# Side-chain changes in a minibinder against a DUF4258 protein

The target is a DUF4258 domain-containing protein from unclassified Betaproteobacteria. Its binding site combines strands bearing hydrophobic side chains with arginine-rich helices and a basic C-terminal tail.

Target sequence: MEVAAMATYFTEHARARMQQRGISAAAIDMLLSYGRTSHDHHGGEIVFFDKAARERLAKQDPAAARLARTYAVLGSDGMVVTVGHRYRRIRH

Starting minibinder, 89 residues: SEDAREELEEYIDMALQIFEDLGYENSPYQMTFNEDMPEEILEYMPIGKEETVIFDKNRYKAVIVRDSNGELVLEVTYLGEASEEELEQ

The predicted pose of the binder on its target:
Amino acid sequence: MEVAAMATYFTEHARARMQQRGISAAAIDMLLSYGRTSHDHHGGEIVFFDKAARERLAKQDPAAARLARTYAVLGSDGMVVTVGHRYRRIRH
Amino acid sequence: SEDAREELEEYIDMALQIFEDLGYENSPYQMTFNEDMPEEILEYMPIGKEETVIFDKNRYKAVIVRDSNGELVLEVTYLGEASEEELEQ
């Protein structure tokens, strides 16, 4: 059931990145439900949490800190083509 | 403000990571700004001012431009691997 849904929803590339980067389907579902959207020039959509949302998630549950920095890229067909984390730069 | 600059830098880093994932045949890669991005980001990176960015051992050109619809976009171009000197900075 979930395997079939992942195959329908995620490209092979996206599934590889989810495994490699430790990003769950549940995290992506939350992101798609509540995230902000930008666009690229190839009809893609980039979904991510804005700063206010990231701060709210971290306050509600420190374990949600990884979710707060997750992003997803949707292709023009609506499939997730890649996923990742937004890293905070380290100050020196 | 420092918050605006940090948000811009993190947004650029996100765009570069996506660009790497999608492949450099997509160069230059363009991504719209979220409409909630503060206008003060243009004080740090004016429209048309090219910046060289080192990310993940690679060298990129980043610039904010207007697309054919007049919308502000972040444009990133792959320039090749960063040199050892660039990685030390």

All structures and binding effects described here are computed, and would need experiments to confirm them. Each trial modifies the incumbent, the best design so far, at several positions together, so explanations involving single residues are inferences. Residues belong to the binder unless marked as the target's.

## Trial 1: Q17D, E25S, T32Q, L87A

In the first helix, Gln17 hydrogen-bonds to target Tyr71, while Thr32 in the first strand pairs with target His39. Glu25 and Leu87 have no lasting contacts.

The variant is predicted to be a stronger binder and becomes the incumbent. Asp17 keeps the hydrogen bond and adds salt bridges to target Arg21 and Arg89, plausibly complementing this basic patch. Gln32 preserves the pairing, and the Ala87 backbone bonds to target Arg91.

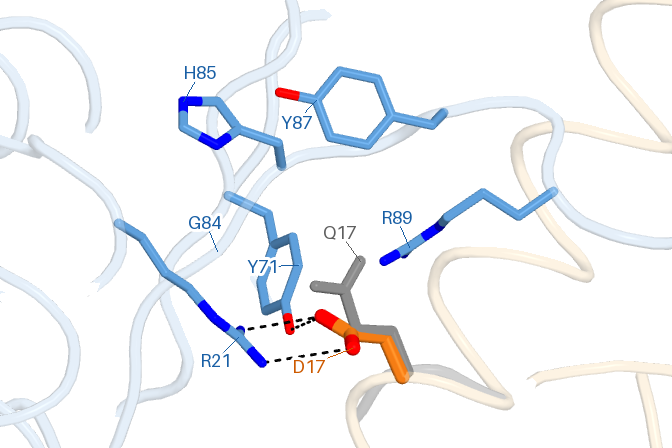
Q17D, with the old side chain gray, the new one orange, and target residues including Arg21, Tyr71 and Arg89 blue. The close-ups each come from a single predicted structure, whose polar contacts are dashed; a bond that most other predictions lack is treated as absent in the text.

## Trial 2: N34W, V53F, F55E

Loop residue Asn34 hydrogen-bonds to target Arg36; Val53 and Phe55, in the second strand, lie against target Ile90.

These changes are predicted to hurt binding and are discarded. Trp34 reaches target Phe48 but lacks the hydrogen bond. Both strand positions leave target Ile90, probably removing hydrophobic support for the tail.

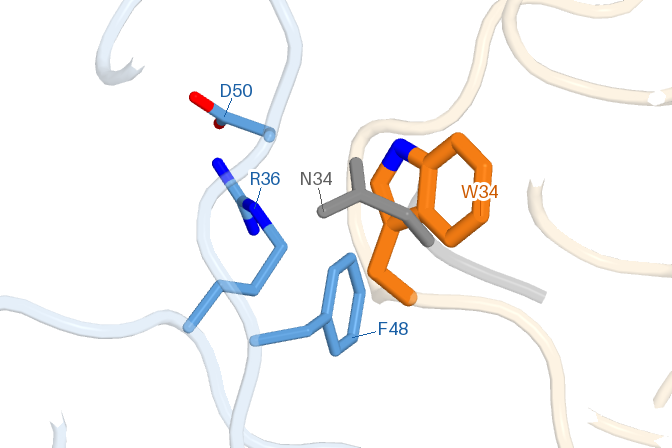
N34W beside target Arg36, Phe48 and Asp50.

## Trial 3: D17E, L22E, Y24D

Asp17 bridges target Arg21 and Arg89, Leu22 touches target Thr82, and loop residue Tyr24 meets target His42.

The computed verdict is strongly unfavorable, so the incumbent stays. The binder shifts and, although Glu22 bonds to target His13, Glu17 loses the salt bridges and Asp24 disengages. Side-chain length may therefore matter at position 17, alongside charge.

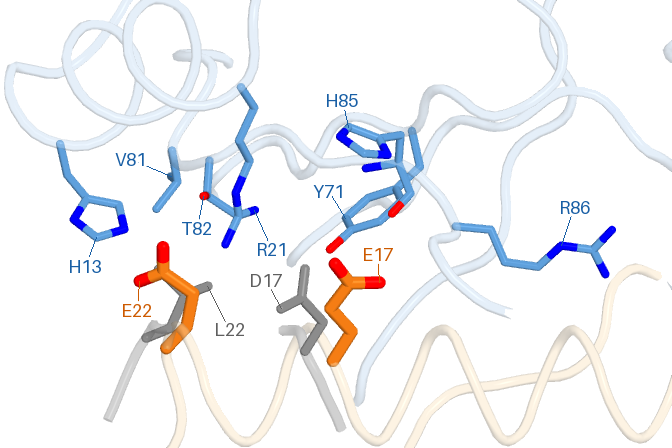
D17E and L22E with target His13, Arg21, Tyr71 and Thr82.

## Trial 4: E9I, I18V, P28K

Along the first helix, Glu9 engages target Arg88, Ile90 and His92, and Ile18 rests on target Ile46, Tyr71 and Val73. The Pro28 backbone bonds to target His41.

This variant is modelled as a weaker binder and is dropped. Ile9 retains only the hydrophobic contact, and Lys28 loses the hydrogen bond. The shorter Val18 misses target Ile46, suggesting an underfilled patch.

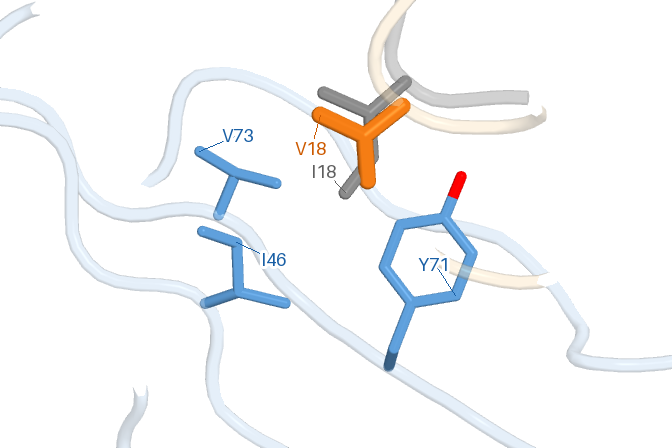
I18V against target Ile46, Tyr71 and Val73.

## Trial 5: R5A, P28Y, Q30M

Arg5 sits near the similarly charged target Arg88, while Pro28 and Gln30 make backbone hydrogen bonds to target His41.

The changes hurt predicted binding and are not kept. Ala5 removes the like-charge pair and Met30 preserves the strand contacts, but Tyr28 trades its hydrogen bond for packing. That exchange, or Glu9 and Ile12 releasing target Ile90, may be responsible.

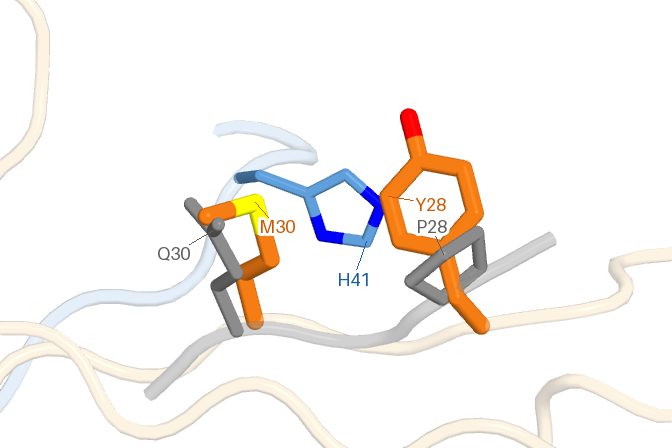
Q30M and P28Y around target His41.

## Trial 6: E7Y, Y29N, Q89E

Glu7 forms salt bridges with target Arg54 and Arg86. Tyr29 lies along target Asp40, His41 and His42, and the terminal Gln89 contacts target Arg91.

The prediction is strongly unfavorable, leaving the incumbent in place. Tyr7 only grazes target Phe48, Asn29 bonds only to target His42, and Glu89 detaches. A bulky ring probably suits the charged surroundings of position 7 poorly, whereas position 29 may need one.

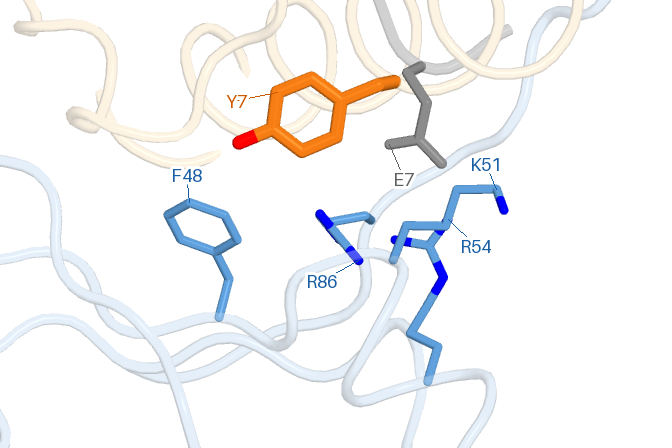
E7Y among target Phe48, Lys51, Arg54 and Arg86.

## Trial 7: D17Q, Y24S, A87Q

Asp17 pairs with target Arg21 and Arg89, Tyr24 touches target His42, and Ala87 bonds to target Arg91.

The variant is expected to bind more weakly and is set aside. Gln17 turns to target His85 and Tyr87, while Ser24 and Gln87 lose contact. Removing the charge between the arginines is a likely cost.

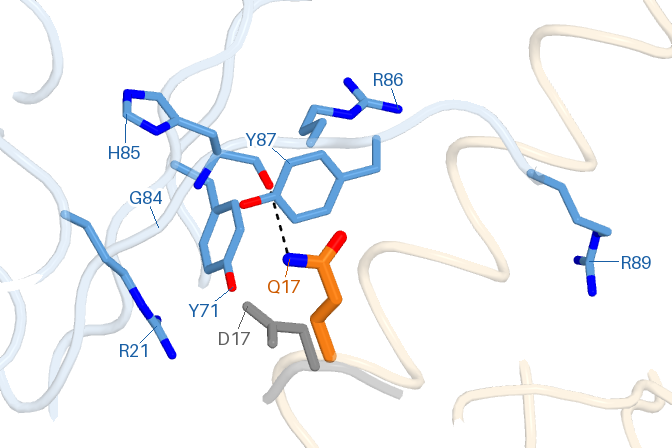
D17Q with target Arg21, His85, Tyr87 and Arg89.

## Trial 8: E10D, L16F, Y24E

Glu10 forms salt bridges with target Arg54, Arg69 and Arg86. Leu16 brushes target Ile90, and Tyr24 rests on target His42.

These changes greatly hurt predicted binding and are rejected. Asp10 reaches only target Arg86, apparently being too short to span the cluster. Phe16 makes little contact, and Glu24 none that lasts.

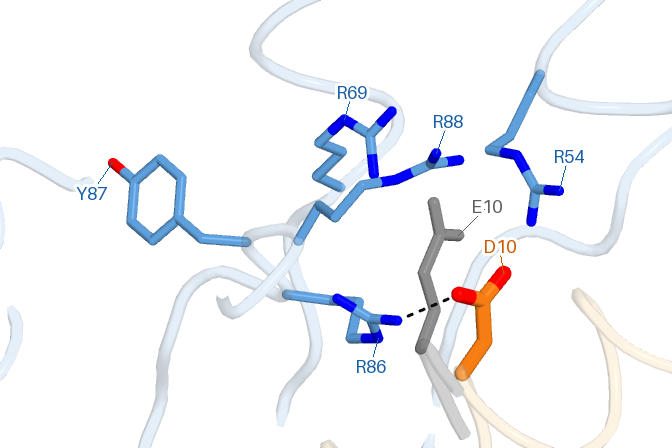
E10D facing target Arg54, Arg69 and Arg86.

## Trial 9: D3E, Y11W, D17Q, Q32Y

Asp3 touches target Lys51, Tyr11 hydrogen-bonds to target Ser38, Asp17 bridges target Arg21 and Arg89, and Gln32 pairs with target His39.

The computed effect is unfavorable, and the incumbent stands. Glu3 gains a salt bridge and Tyr32 adds packing, but Trp11 loses the hydrogen bond and Gln17 the salt bridges. The losses seem to outweigh the gains.

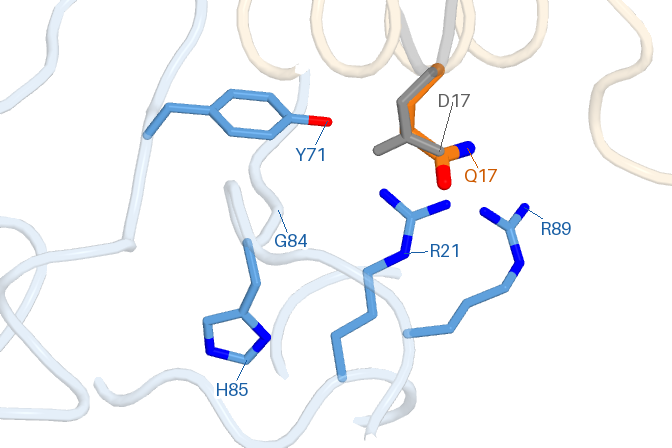
D17Q near target Arg21, Tyr71 and Arg89.

## Trial 10: E9M, I12Q, D13Q, V53I

These positions all face the target's tail. Glu9 and Asp13 form salt bridges with target Arg88 and Arg89, respectively; Ile12 and Val53 touch target Ile90.

The variant is a weaker predicted binder and is discarded. Gln12 and Ile53 maintain contact, but Met9 and Gln13 give up the salt bridges, possibly loosening the tail.

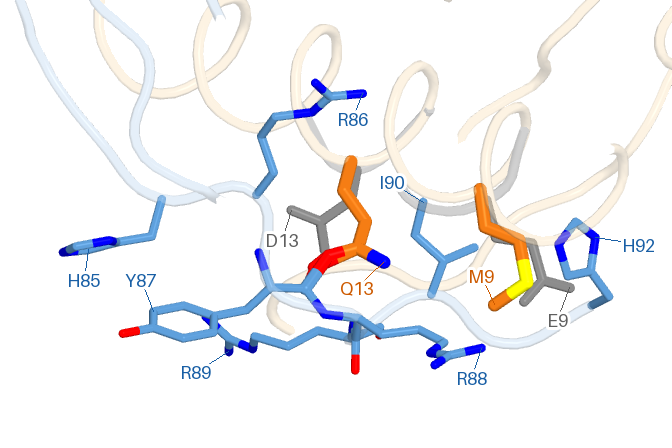
D13Q and E9M along target Arg88, Arg89, Ile90 and His92.

## Trial 11: E9W, L22T, Q89T

Glu9 makes polar contacts with target Arg88 and His92, Leu22 meets target Thr82, and Gln89 holds target Arg91.

The changes hurt modelled binding and are dropped. Trp9 lies against the tail, but its packing apparently fails to replace the polar bonds. Thr22 and Thr89 also withdraw from their partners.

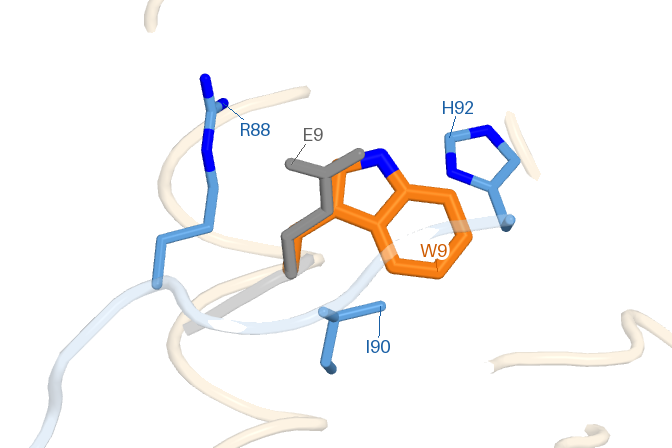
E9W beside target Arg88, Ile90 and His92.

## Trial 12: R5K, Q32Y, N34A

Arg5 neighbors target Arg88, Gln32 pairs with target His39, and Asn34 hydrogen-bonds to target Arg36.

The predicted effect is unfavorable, so nothing is kept. Lys5 disengages, Tyr32 adds packing against target His39 and Asp40, and Ala34 loses its hydrogen bond. Salt bridges lost by Glu6 and Glu7 may also contribute.

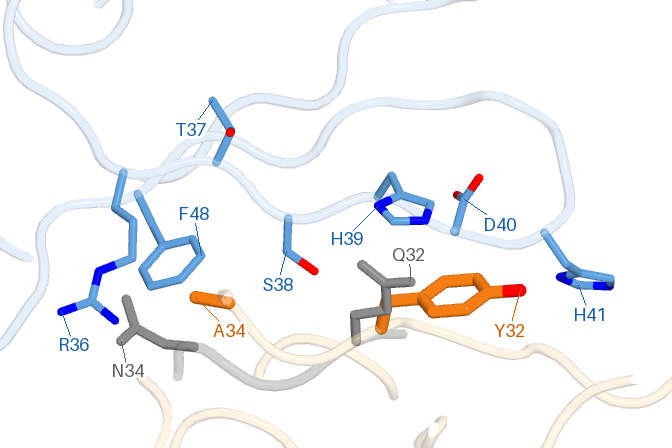
Q32Y and N34A with target Arg36, His39 and Asp40.

## Trial 13: E7Q, D13S, F33Y

Glu7 bridges target Arg54 and Arg86, Asp13 engages target Tyr87 and Arg89, and Phe33 skims target Ser38.

This variant is predicted to bind more strongly and becomes the incumbent. Ser13 hydrogen-bonds to the backbone of target Arg89 and Ile90, while Gln7 touches little and Tyr33 has no steady partner. Salt bridges vanish at positions 7 and 13, but Glu35 gains one with target Arg54. A small hydroxyl side chain may fit the tail better, although the contacts do not fully explain the gain.

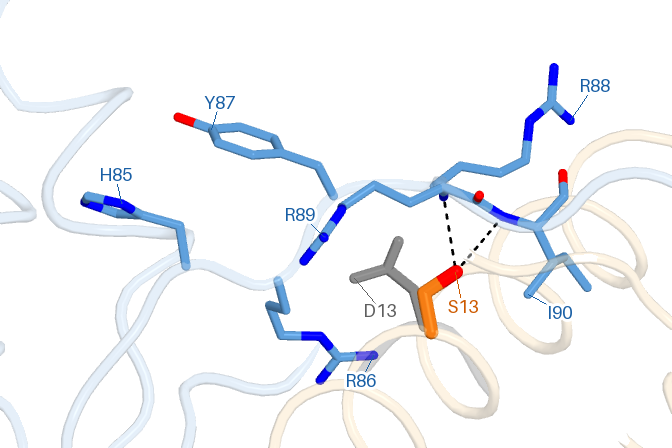
D13S beside target Arg88, Arg89 and Ile90.

## Trial 14: Q7E, S13N, Y33F

The largely disengaged Gln7 and Tyr33 revert, while Ser13, bonded to the tail's backbone, becomes asparagine.

The changes hurt predicted binding and are rejected. Glu7 regains target Arg54, but Asn13 bonds to the backbone of target Arg88 instead, and Glu9 loses its salt bridge there. The larger side chain may displace the tail.

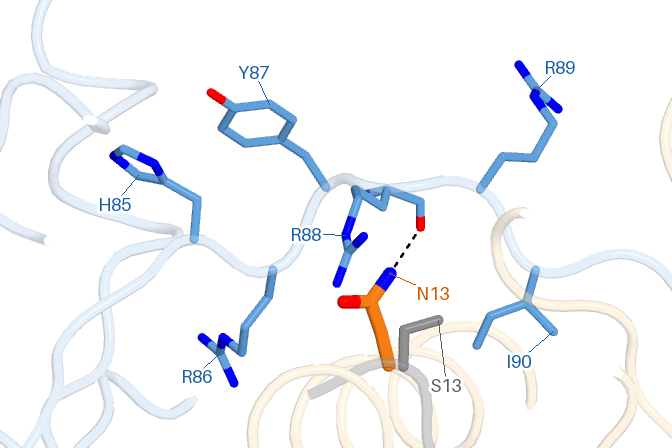
S13N with target Arg86, Arg88, Arg89 and Ile90.

## Trial 15: Q7D, L16I, T52V

The existing contacts are faint: Gln7 with target Lys51 and Arg86, Leu16 with target Ile90, and Thr52 with target Arg91 and His92.

The computed verdict is favorable, making this the incumbent. Asp7 forms salt bridges with target Lys51 and Arg54, and its backbone bonds to target Arg86. Ile16 and Val52 remain peripheral, so the short acid is a plausible, though not isolated, contributor.

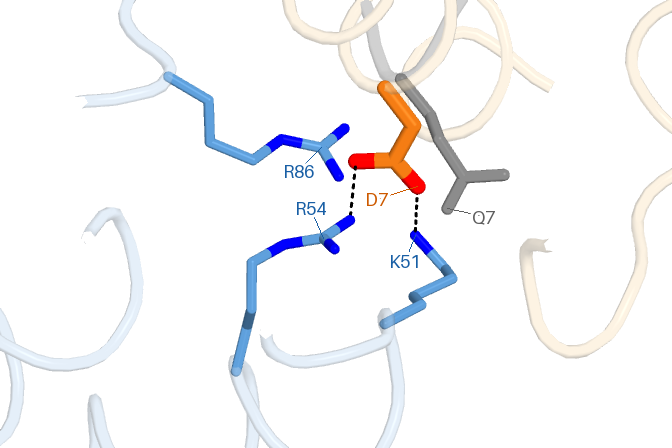
Q7D facing target Lys51, Arg54 and Arg86.

## Trial 16: D7F, D36T, V53L

Asp7 bridges target Lys51 and Arg54, loop residue Asp36 bonds to the backbone of target Ala52, and Val53 touches target Ile90.

The variant is predicted to be a much weaker binder and is discarded. Phe7 merely leans on the basic side chains, again suggesting that a ring is mismatched here. Thr36 loses its hydrogen bond, and Leu53 leaves target Ile90.

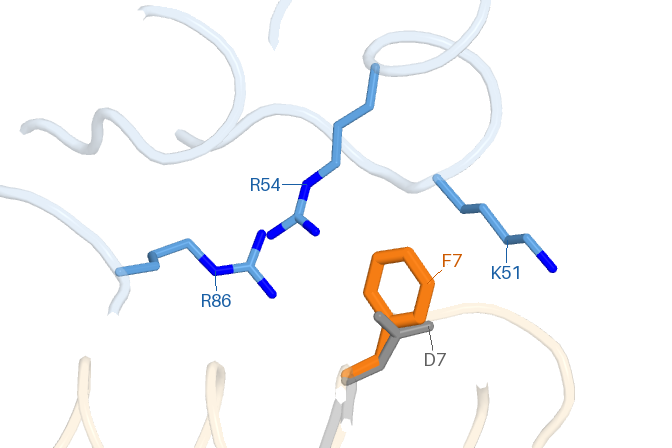
D7F against target Lys51, Arg54 and Arg86.

## The resulting design

The best design comes from trial 15 and is predicted to bind far better than the start. It carries E7D, D13S, L16I, Q17D, E25S, T32Q, F33Y, T52V and L87A.

Final sequence: SEDAREDLEEYISMAIDIFEDLGYSNSPYQMQYNEDMPEEILEYMPIGKEEVVIFDKNRYKAVIVRDSNGELVLEVTYLGEASEEEAEQ

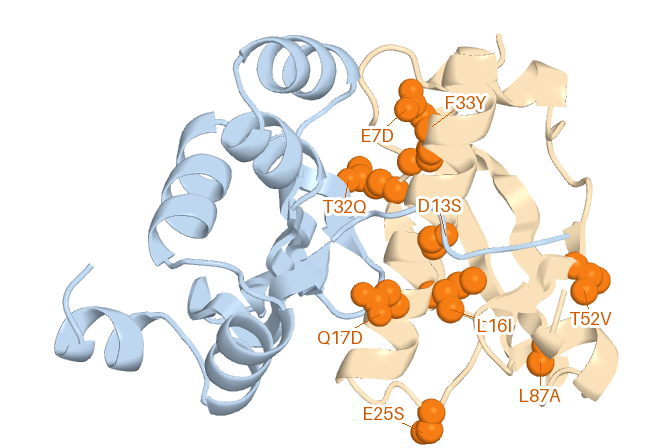
The final complex, with the target pale blue, the binder pale orange, and side chains differing from the start as orange spheres.

The predictions favor a helix that presents acids of suitable length to the target's basic residues: aspartate at 7 and 17, and glutamate at 9 and 10. Alongside them, Tyr11, Met14 and Ile18 cover the hydrophobic strand surface. Residues 30 and 32 pair through their backbones with target His41 and His39, flanked by aromatic Tyr24 and Tyr29 and hydrogen-bonding Asn34. The target's tail appears best served by a small serine at 13 and hydrophobic Val53 and Phe55.

Although no change is tested alone, the predictions argue against aromatic residues at 7, hydrophobic ones at 9, shorter side chains at 10 or 18, longer ones at 17, and polar replacements for Leu22, Tyr24 or Phe55.